The site on this DUF1871 family protein from Streptomyces globisporus posed a mixed chemical problem: aspartates and glutamates lay right beside hydrophobic side chains, spread over helices and loops. A binder had to cover the greasy parts without burying carboxylates that lacked a partner.

Target sequence: MRTGTGLTEKNLRRLLNEWDPIGVADDVPDEYDCMLAPLLGRLRRGADQAEIADFLRTELVEHFGLTPVPSQPEAMAGRLVALKAEDA

Starting nanobody (VHH): QVQLVESGGGLVQAGDSLRLSCAASGRAFSSAIMGWFRQALGKEREFVAVILGIGGSTYYTDSVKGRFTISRDNAKNTVYLQMNSLKPEDTAVYYCARGRHYNIRGYPEISSYAYWGQGTQVTVSS

Backbone model:
């Protein structure tokens, strides 16, 4: 049985904070919490890696003011989709 | 911890310019969202301007667009508000604020800011 796996807010927050695209998770551990509900909803509905990557890209640009870094959102999206598979 | 100290306020005439400064302490200033709010006598504190740490984007309330410019100097941990073409309706106490988060969600709302200075008075006579 895998500890710390599965599609939960706790596990999503952990992965988002490990990802930490703006480098502030140590200072503000709830910085990315605004993404939790939208990600949970999308992942539970069966969103694929491409849809999740697009969501992450949009968040970085619109709410964080970043120029997207294409490979980072795709890799992170893959990890999030993998959490859903671990629930199955 | 985070401390914010405003300076540069004063009494000026309509049409004059004034630059406010906000000396900030605390970690990660260069990434922090910094804003200016103001409160006129008998009114609620209102949003004036915000500058993001990341990307440096700026946003202003409509009444100051084209007249006020927010900027930051990360080497000095200082935020500025350059106020040009001042009007009597700009009379207020001006407050520097630092965001709780580093993203721009809710930036015009007072509740989005965790740290505040004590304010500096700007008075514009007609």
């Amino acid at each position: 049985m895998r500890t710390g796996t599965g599609l939960t807010e706790k596990n999503l927050r952990r992965l988002l904070n490990e990802w930490d695209p703006i480098g502030v998770a140590d200072d503000v551990p709830d910085e990315y919490d605004c993404m939790l509900a939208p990600l949970l909803g999308r992942l539970r509905r069966g969103a694929d890696q491409a849809e999740i990557a697009d969501f992450l890209r949009t968040e970085l640009v619109e709410h964080f003011g970043l120029t997207p870094v294409p490979s980072q959102p795709e890799a992170m999206a893959g990890r999030l989709v993998a959490l859903k598979a671990e629930d199955a | 911890q985070v401390q914010l100290v405003e300076s540069g306020g004063g009494l000026v005439q309509a049409g004059d310019s004034l630059r406010l400064s906000c000396a900030a302490s605390g970690r990660a200033f260069s990434s922090a969202i910094m804003g200016w709010f103001r409160q006129a006598l008998g009114k609620e504190r209102e949003f004036v301007a915000v500058i993001l740490g990341i990307g440096g984007s700026t946003y202003y309330t409509d009444s100051v667009k084209g007249r006020f410019t927010i900027s930051r100097d990360n080497a000095k941990n200082t935020v500025y508000l350059q106020m040009n073409s001042l009007k009597p309706e700009d009379t207020a106490v001006y407050y520097c604020a630092r965001g709780r988060h580093y993203n721009i969600r809710g930036y015009p709302e007072i509740s989005s800011y965790a740290y505040w200075g004590q304010g500096t008075q700007v008075t514009v006579s007609s």

All structures and binding effects here came from computer prediction, and none was measured at the bench. Numbering runs sequentially along each chain rather than by an antibody scheme, and every change was made in the nanobody.

In the starting model, the nanobody's CDR3 (including residues 100 to 105) made most of the contacts, while CDR1 reached target Asp27 and CDR2 reached target Leu66. Each round was built on, and compared with, the best design so far.

## Round 1: positions 101 and 102

His101→Lys/Tyr102→Lys was predicted to diminish binding sharply. His101 had hydrogen-bonded to target Asp30, and Tyr102 had rested on target Ile22, Val24, Val28 and Glu31. The variant could not be placed reliably. Lysines might seem natural for an acidic site, but they probably made poor substitutes for rings on this partly greasy surface.

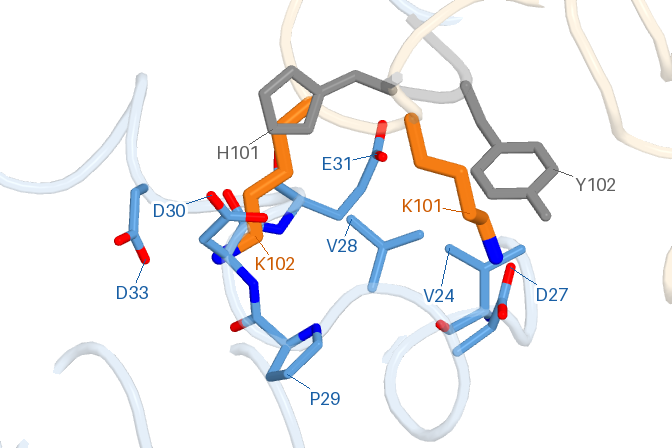
His101→Lys/Tyr102→Lys overlaid on the earlier pose near target Val24, Asp30 and Glu31, with old side chains gray, new ones orange and target residues blue. Each close-up shows one of several predicted models, with close polar atoms joined by dashes; only those that persist from model to model count as bonds in the text.

## Round 2: positions 101 and 103

The predicted effect of His101→Arg/Asn103→Asp was negative. Asn103 had hydrogen-bonded to target Glu31 and leaned on target His63 and Phe64. No dependable pose emerged. Aspartate may have been repelled by Glu31, though losing His101 could also have mattered.

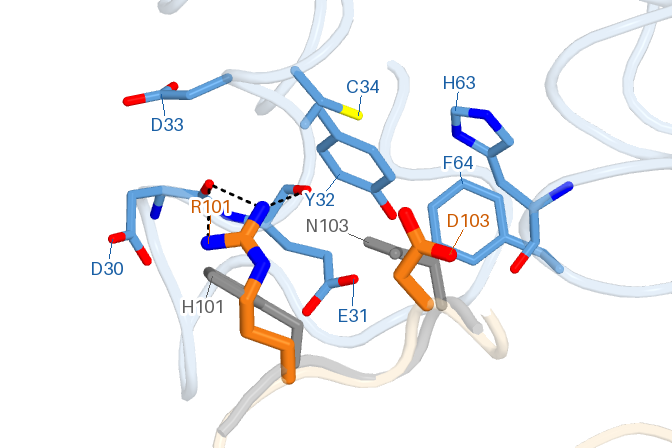
His101→Arg/Asn103→Asp near target Asp30, Glu31 and His63.

## Round 3: positions 27 and 105

Arg27→Tyr/Arg105→Gln was predicted to be deleterious. Arg27 had lain against target Asp27, while Arg105 had formed a salt bridge with target Glu59 and contacted target Cys34 and His63. The new pose was uncertain, but removing positive charges from beside carboxylates was a plausible cause.

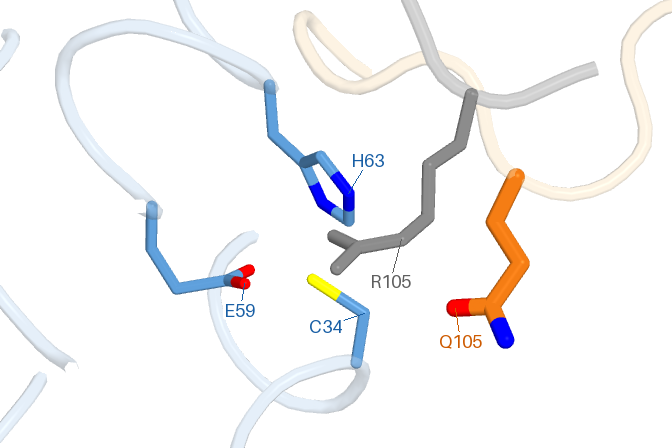
Arg105→Gln near target Cys34, Glu59 and His63.

## Round 4: positions 52 and 103

For Leu52→Tyr/Asn103→Thr, the predicted effect was strongly negative. Leu52 in CDR2 had only grazed target Phe64 and Gly65, and Asn103 had bonded to target Glu31. The model settled on no clear arrangement, so crowding by the larger or branched side chains was only a guess.

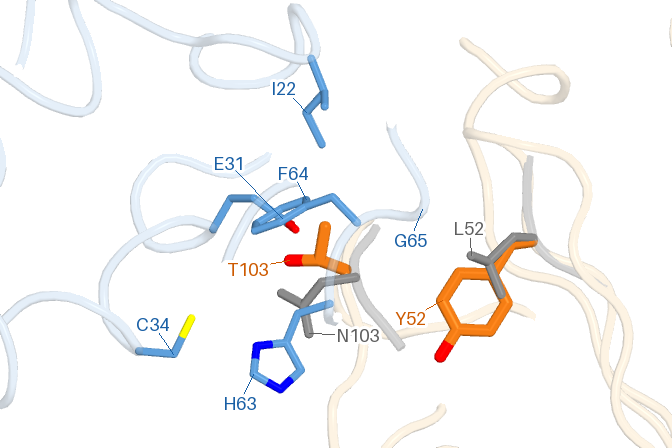
Leu52→Tyr/Asn103→Thr overlaid on the earlier pose near target Glu31, Phe64 and Gly65.

## Round 5: position 54

Ile54→Phe was predicted to boost binding. Isoleucine had reached only target Leu66, whereas the ring also covered target Ile22 and Gly65. Spanning the hydrophobic residues of both loops apparently outweighed the loss of a salt bridge between nanobody Arg100 and target Asp30. This became the best design so far.

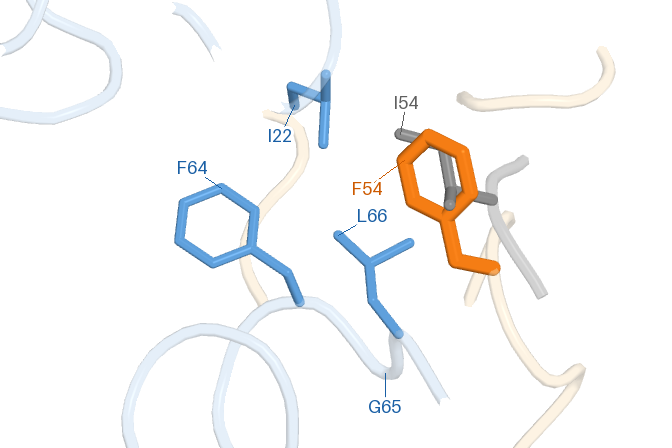
Ile54→Phe near target Ile22, Gly65 and Leu66.

## Round 6: positions 55 and 102

Gly55→Asn/Tyr102→Phe was predicted to be beneficial, and both changes were kept. Asn55 settled against target Gly65, which glycine had hardly reached. Phe102 gave up target Val28 but retained Ile22, Val24 and Glu31, including the backbone hydrogen bond to Glu31. Nanobody Asn103 lost its bond to that glutamate's backbone. The tyrosine hydroxyl seemed dispensable, though either change could have supplied the gain.

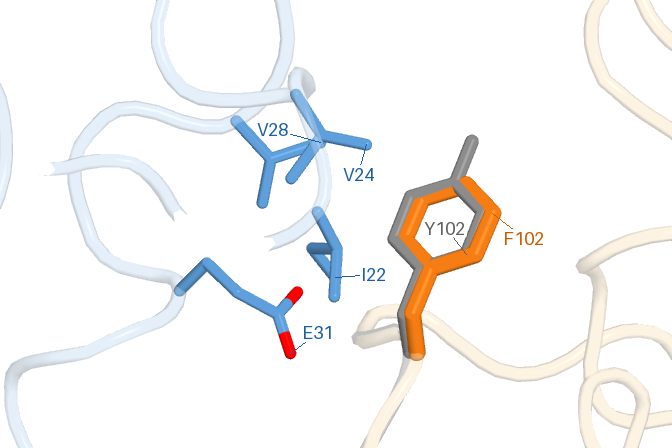
Tyr102→Phe near target Ile22, Val24, Val28 and Glu31.

## Round 7: positions 27 and 105

Arg27→Val/Arg105→Thr was predicted to diminish binding greatly. Arg27 had by now formed a salt bridge with target Asp27, which valine could merely touch. Thr105 still met target His63, but lost the hydrogen bond to it, the Cys34 contact and the Glu59 salt bridge. As in round 3, neutralizing both positions probably cost useful charge pairing.

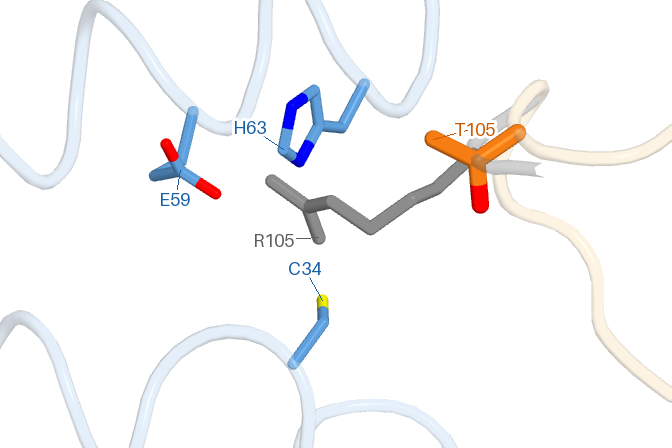
Arg105→Thr near target Cys34, Glu59 and His63.

## Round 8: position 52

Leu52→Pro had a large negative predicted effect. Leucine's light contact with target His63, Phe64 and Gly65 vanished, while nanobody Phe54 and Phe102 picked up target Gly65 and Val28, respectively. Those small shifts hardly explained the drop. Proline, with its constrained backbone and missing amide hydrogen, may have distorted CDR2.

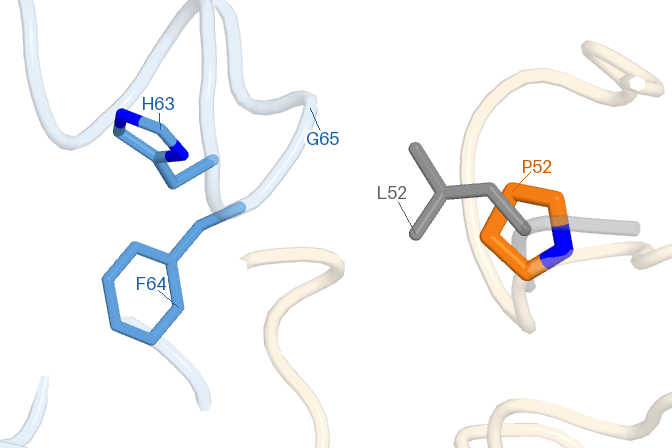
Leu52→Pro near target His63, Phe64 and Gly65.

## Round 9: positions 27 and 55

Arg27→Lys/Asn55→Tyr was predicted to be highly deleterious. Lysine preserved the salt bridge with target Asp27, and Tyr55 stayed on target Gly65 while adding a hydrogen bond to its backbone. The contacts offered no explanation for the decline.

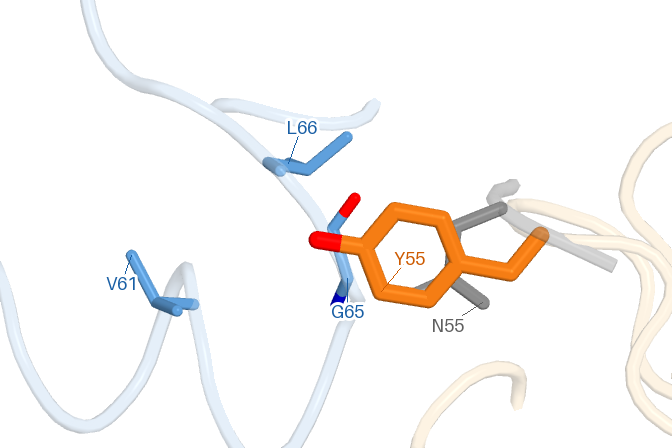
Asn55→Tyr near target Val61, Gly65 and Leu66.

## Round 10: positions 102 and 105

With Phe102→Leu/Arg105→Tyr, the predicted effect was heavily negative. Leucine held target Ile22 and Glu31 but no longer reached Val24. Tyr105 lay against target Cys34 and His63 without arginine's hydrogen bond or its salt bridge to Glu59. Added hydrogen bonds from nanobody His101 and Asn103 to the target backbone apparently could not compensate.

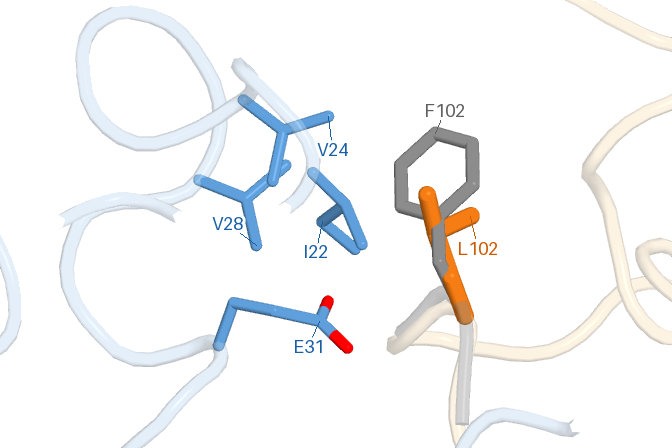
Phe102→Leu near target Ile22, Val24, Val28 and Glu31.

## Round 11: positions 52 and 102

Leu52→Phe/Phe102→Trp was predicted to diminish binding severely. Leu52 had skimmed target His63 through Gly65, and Phe102 had sat on target Ile22 and Val24. No trustworthy pose was found with both side chains enlarged, perhaps because one or both lacked room.

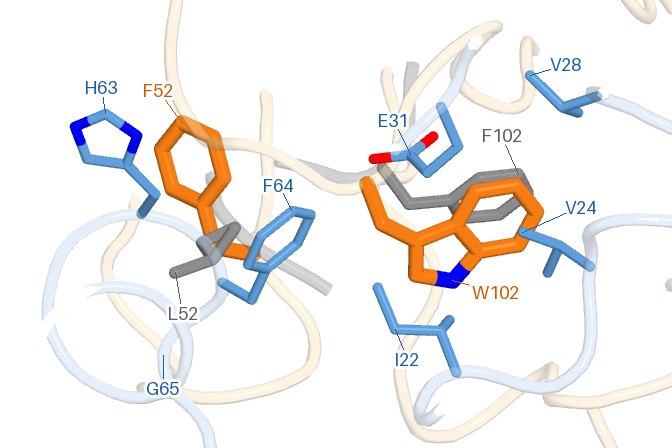
Leu52→Phe/Phe102→Trp near target Ile22, Val24 and Phe64.

## Round 12: positions 28 and 103

The predicted effect of Ala28→Tyr/Asn103→Gly was positive, and the pair was carried forward. Ala28 in CDR1 had made no lasting contact, but tyrosine lay on target Val24 and Asp27 and hydrogen-bonded to the latter. A ring with a polar tip seemed well suited to that mixed surface.

Gly103 gave up asparagine's bonds to target Glu31 and only brushed its neighbors, and nanobody Arg105 lost target Cys34 and a hydrogen bond to His63. The new CDR1 contact may have outweighed these losses, or glycine may have relaxed CDR3.

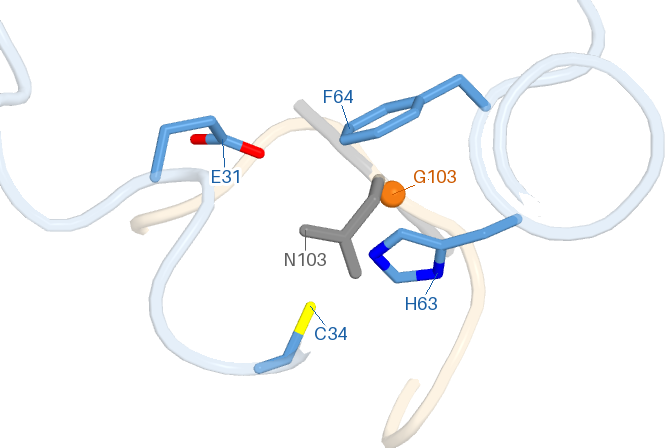
Asn103→Gly near target Glu31, His63 and Phe64.

## Round 13: positions 27 and 100

Arg27→Lys/Arg100→Lys was predicted to boost binding and became the best design so far. Lys27 maintained the salt bridge with target Asp27. Arg100 had been only loosely near target Val28 and Glu31, and Lys100 just grazed Val28. Charge was conserved, and the contacts did not account for the gain. The result did suggest that Tyr55 had been the liability in round 9, although the background differed.

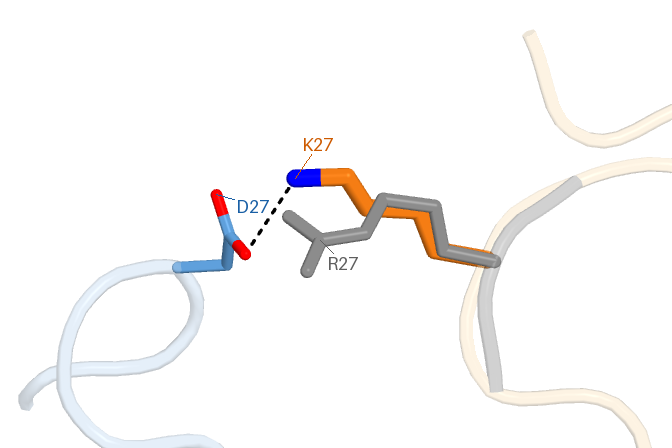
Arg27→Lys beside target Asp27.

## Round 14: position 101

His101→Leu was predicted to be strongly deleterious. Leucine still touched target Glu31 but lost both the packing and the hydrogen bond with target Asp30. This lone change suggested that a polar ring suited these carboxylates much better than an aliphatic group did.

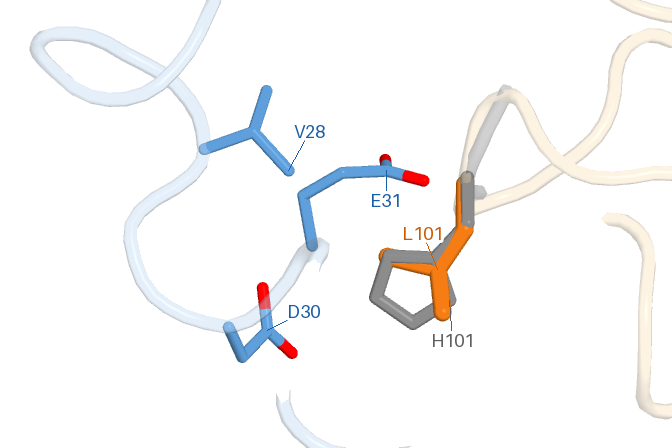
His101→Leu near target Val28, Asp30 and Glu31.

## Round 15: positions 101 and 102

For His101→Arg/Phe102→Ser, the predicted effect was very negative, and the pose became unreliable. Serine was probably too small and polar to replace the ring over target Ile22 and Val24. Arginine could in principle pair with target Asp30, as histidine had, but neither design containing it gave evidence of that.

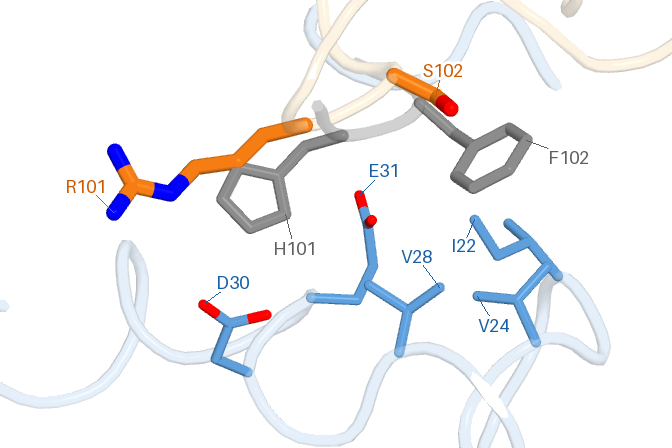
His101→Arg/Phe102→Ser overlaid on the earlier pose near target Ile22, Val24 and Asp30.

## Round 16: position 54

Phe54→Ser was predicted to diminish binding substantially. The ring's packing on target Ile22, Phe64 and Leu66 gave way to a hydrogen bond with the Phe64 backbone. In CDR3, Gly103 gained a backbone hydrogen bond to target Glu31, and Ile104 lost one to target His63. Together with round 5, this pointed to hydrophobic coverage as the job of position 54.

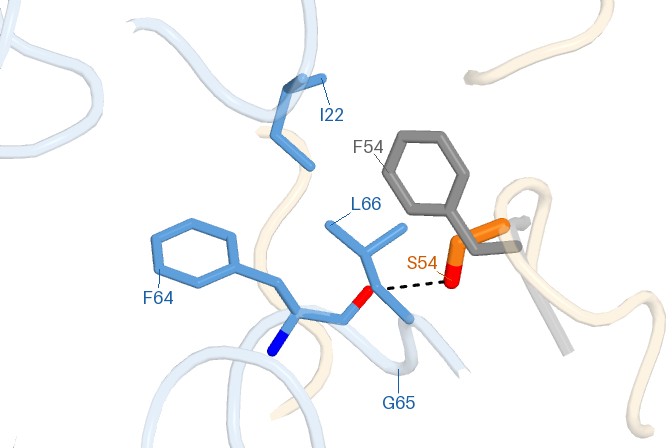
Phe54→Ser near target Ile22, Phe64 and Leu66.

## Round 17: positions 102 and 105

Phe102→Pro/Arg105→Ala was predicted to be severely deleterious, and no credible pose remained. The pair removed both the ring on target Ile22 and Val24 and the charge facing target Glu59. Proline may also have disturbed the backbone that had bonded to target Glu31.

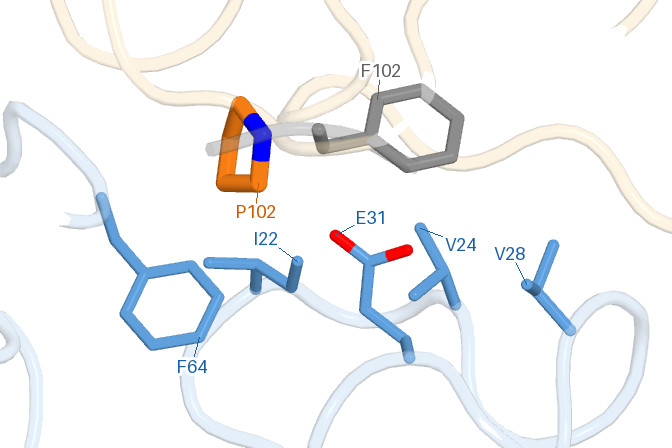
Phe102→Pro near target Ile22, Val24 and Glu31.

## Round 18: positions 28 and 101

Tyr28→Val/His101→Tyr had a markedly negative predicted effect. Valine lost tyrosine's hold on target Val24 and Asp27. Tyr101 kept a hydrogen bond to target Asp30 and added packing on Val28. Elsewhere, nanobody Lys27 and Phe29 gained packing on target Asp27, and Gly103 bonded to target Glu31. Losing Tyr28 looked the likelier cause, though it was not tested alone.

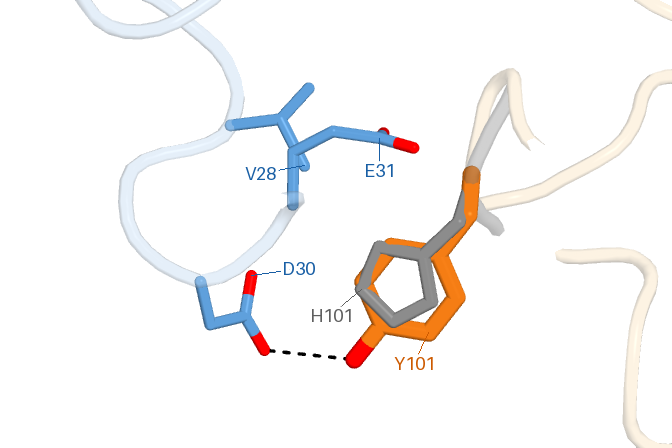
His101→Tyr near target Val28, Asp30 and Glu31.

## Round 19: positions 28 and 101

Tyr28→Thr/His101→Phe was predicted to diminish binding by a wide margin. Threonine made no persistent contact with the target. Phe101 covered target Val28, Asp30 and Glu31 but could not hydrogen-bond to Asp30. Both positions had thus lost a polar partner for an aspartate, and either loss could have contributed.

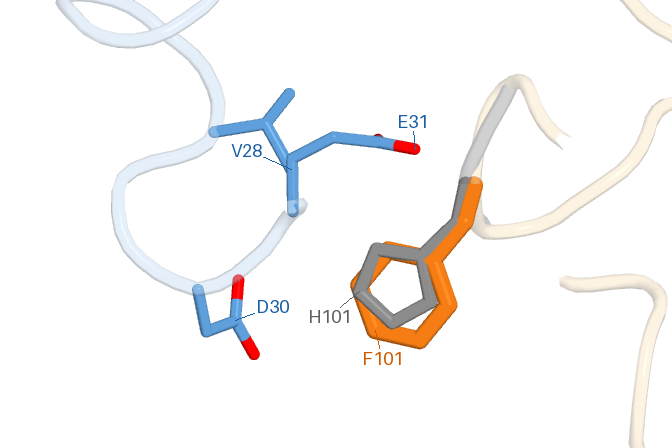
His101→Phe near target Val28, Asp30 and Glu31.

## What the target wants

The best design overall came from round 13 and carried Arg27→Lys/Ala28→Tyr/Ile54→Phe/Gly55→Asn/Arg100→Lys/Tyr102→Phe/Asn103→Gly. It was predicted to bind far better than the starting nanobody, with a confidently modelled interface.

Final sequence: QVQLVESGGGLVQAGDSLRLSCAASGKYFSSAIMGWFRQALGKEREFVAVILGFNGSTYYTDSVKGRFTISRDNAKNTVYLQMNSLKPEDTAVYYCARGKHFGIRGYPEISSYAYWGQGTQVTVSS

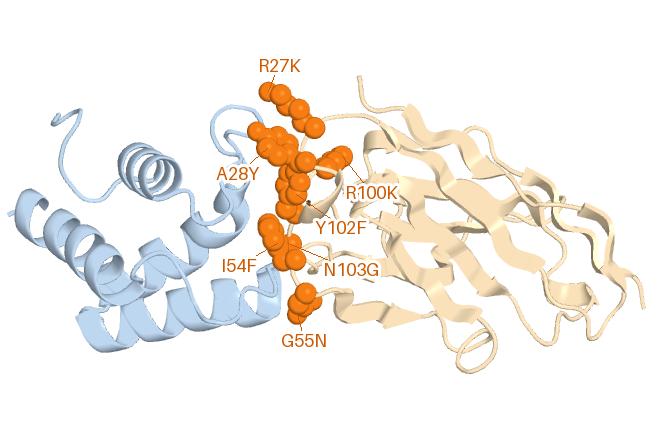
The whole final complex, with the target pale blue, the nanobody pale orange and side chains that differ from the start shown as orange spheres.

The predictions favored aromatic rings on the hydrophobic patches: nanobody Phe54 over target Ile22, Phe64 and Leu66, Phe102 over target Ile22 and Val24, and Tyr28 across target Val24 and Asp27. They also favored well-placed partners for the acids, with nanobody Lys27 at target Asp27, His101 at target Asp30 and Arg105 at target Glu59. Nanobody Ile104, which was never varied, held target His63 through packing and backbone hydrogen bonds, while Leu52 and Asn55 met target Phe64 and Gly65.

The clearest things to avoid, each predicted to be costly on its own, were proline at nanobody position 52, serine at 54 and leucine at 101. Paired changes also argued, less directly, against neutralizing 27 and 105, shrinking 28, putting rings at 52 or 55, and using anything but phenylalanine or tyrosine at 102. Extra positive charge or an added hydrogen bond was no guarantee of better predicted binding unless the rest of the fit was preserved.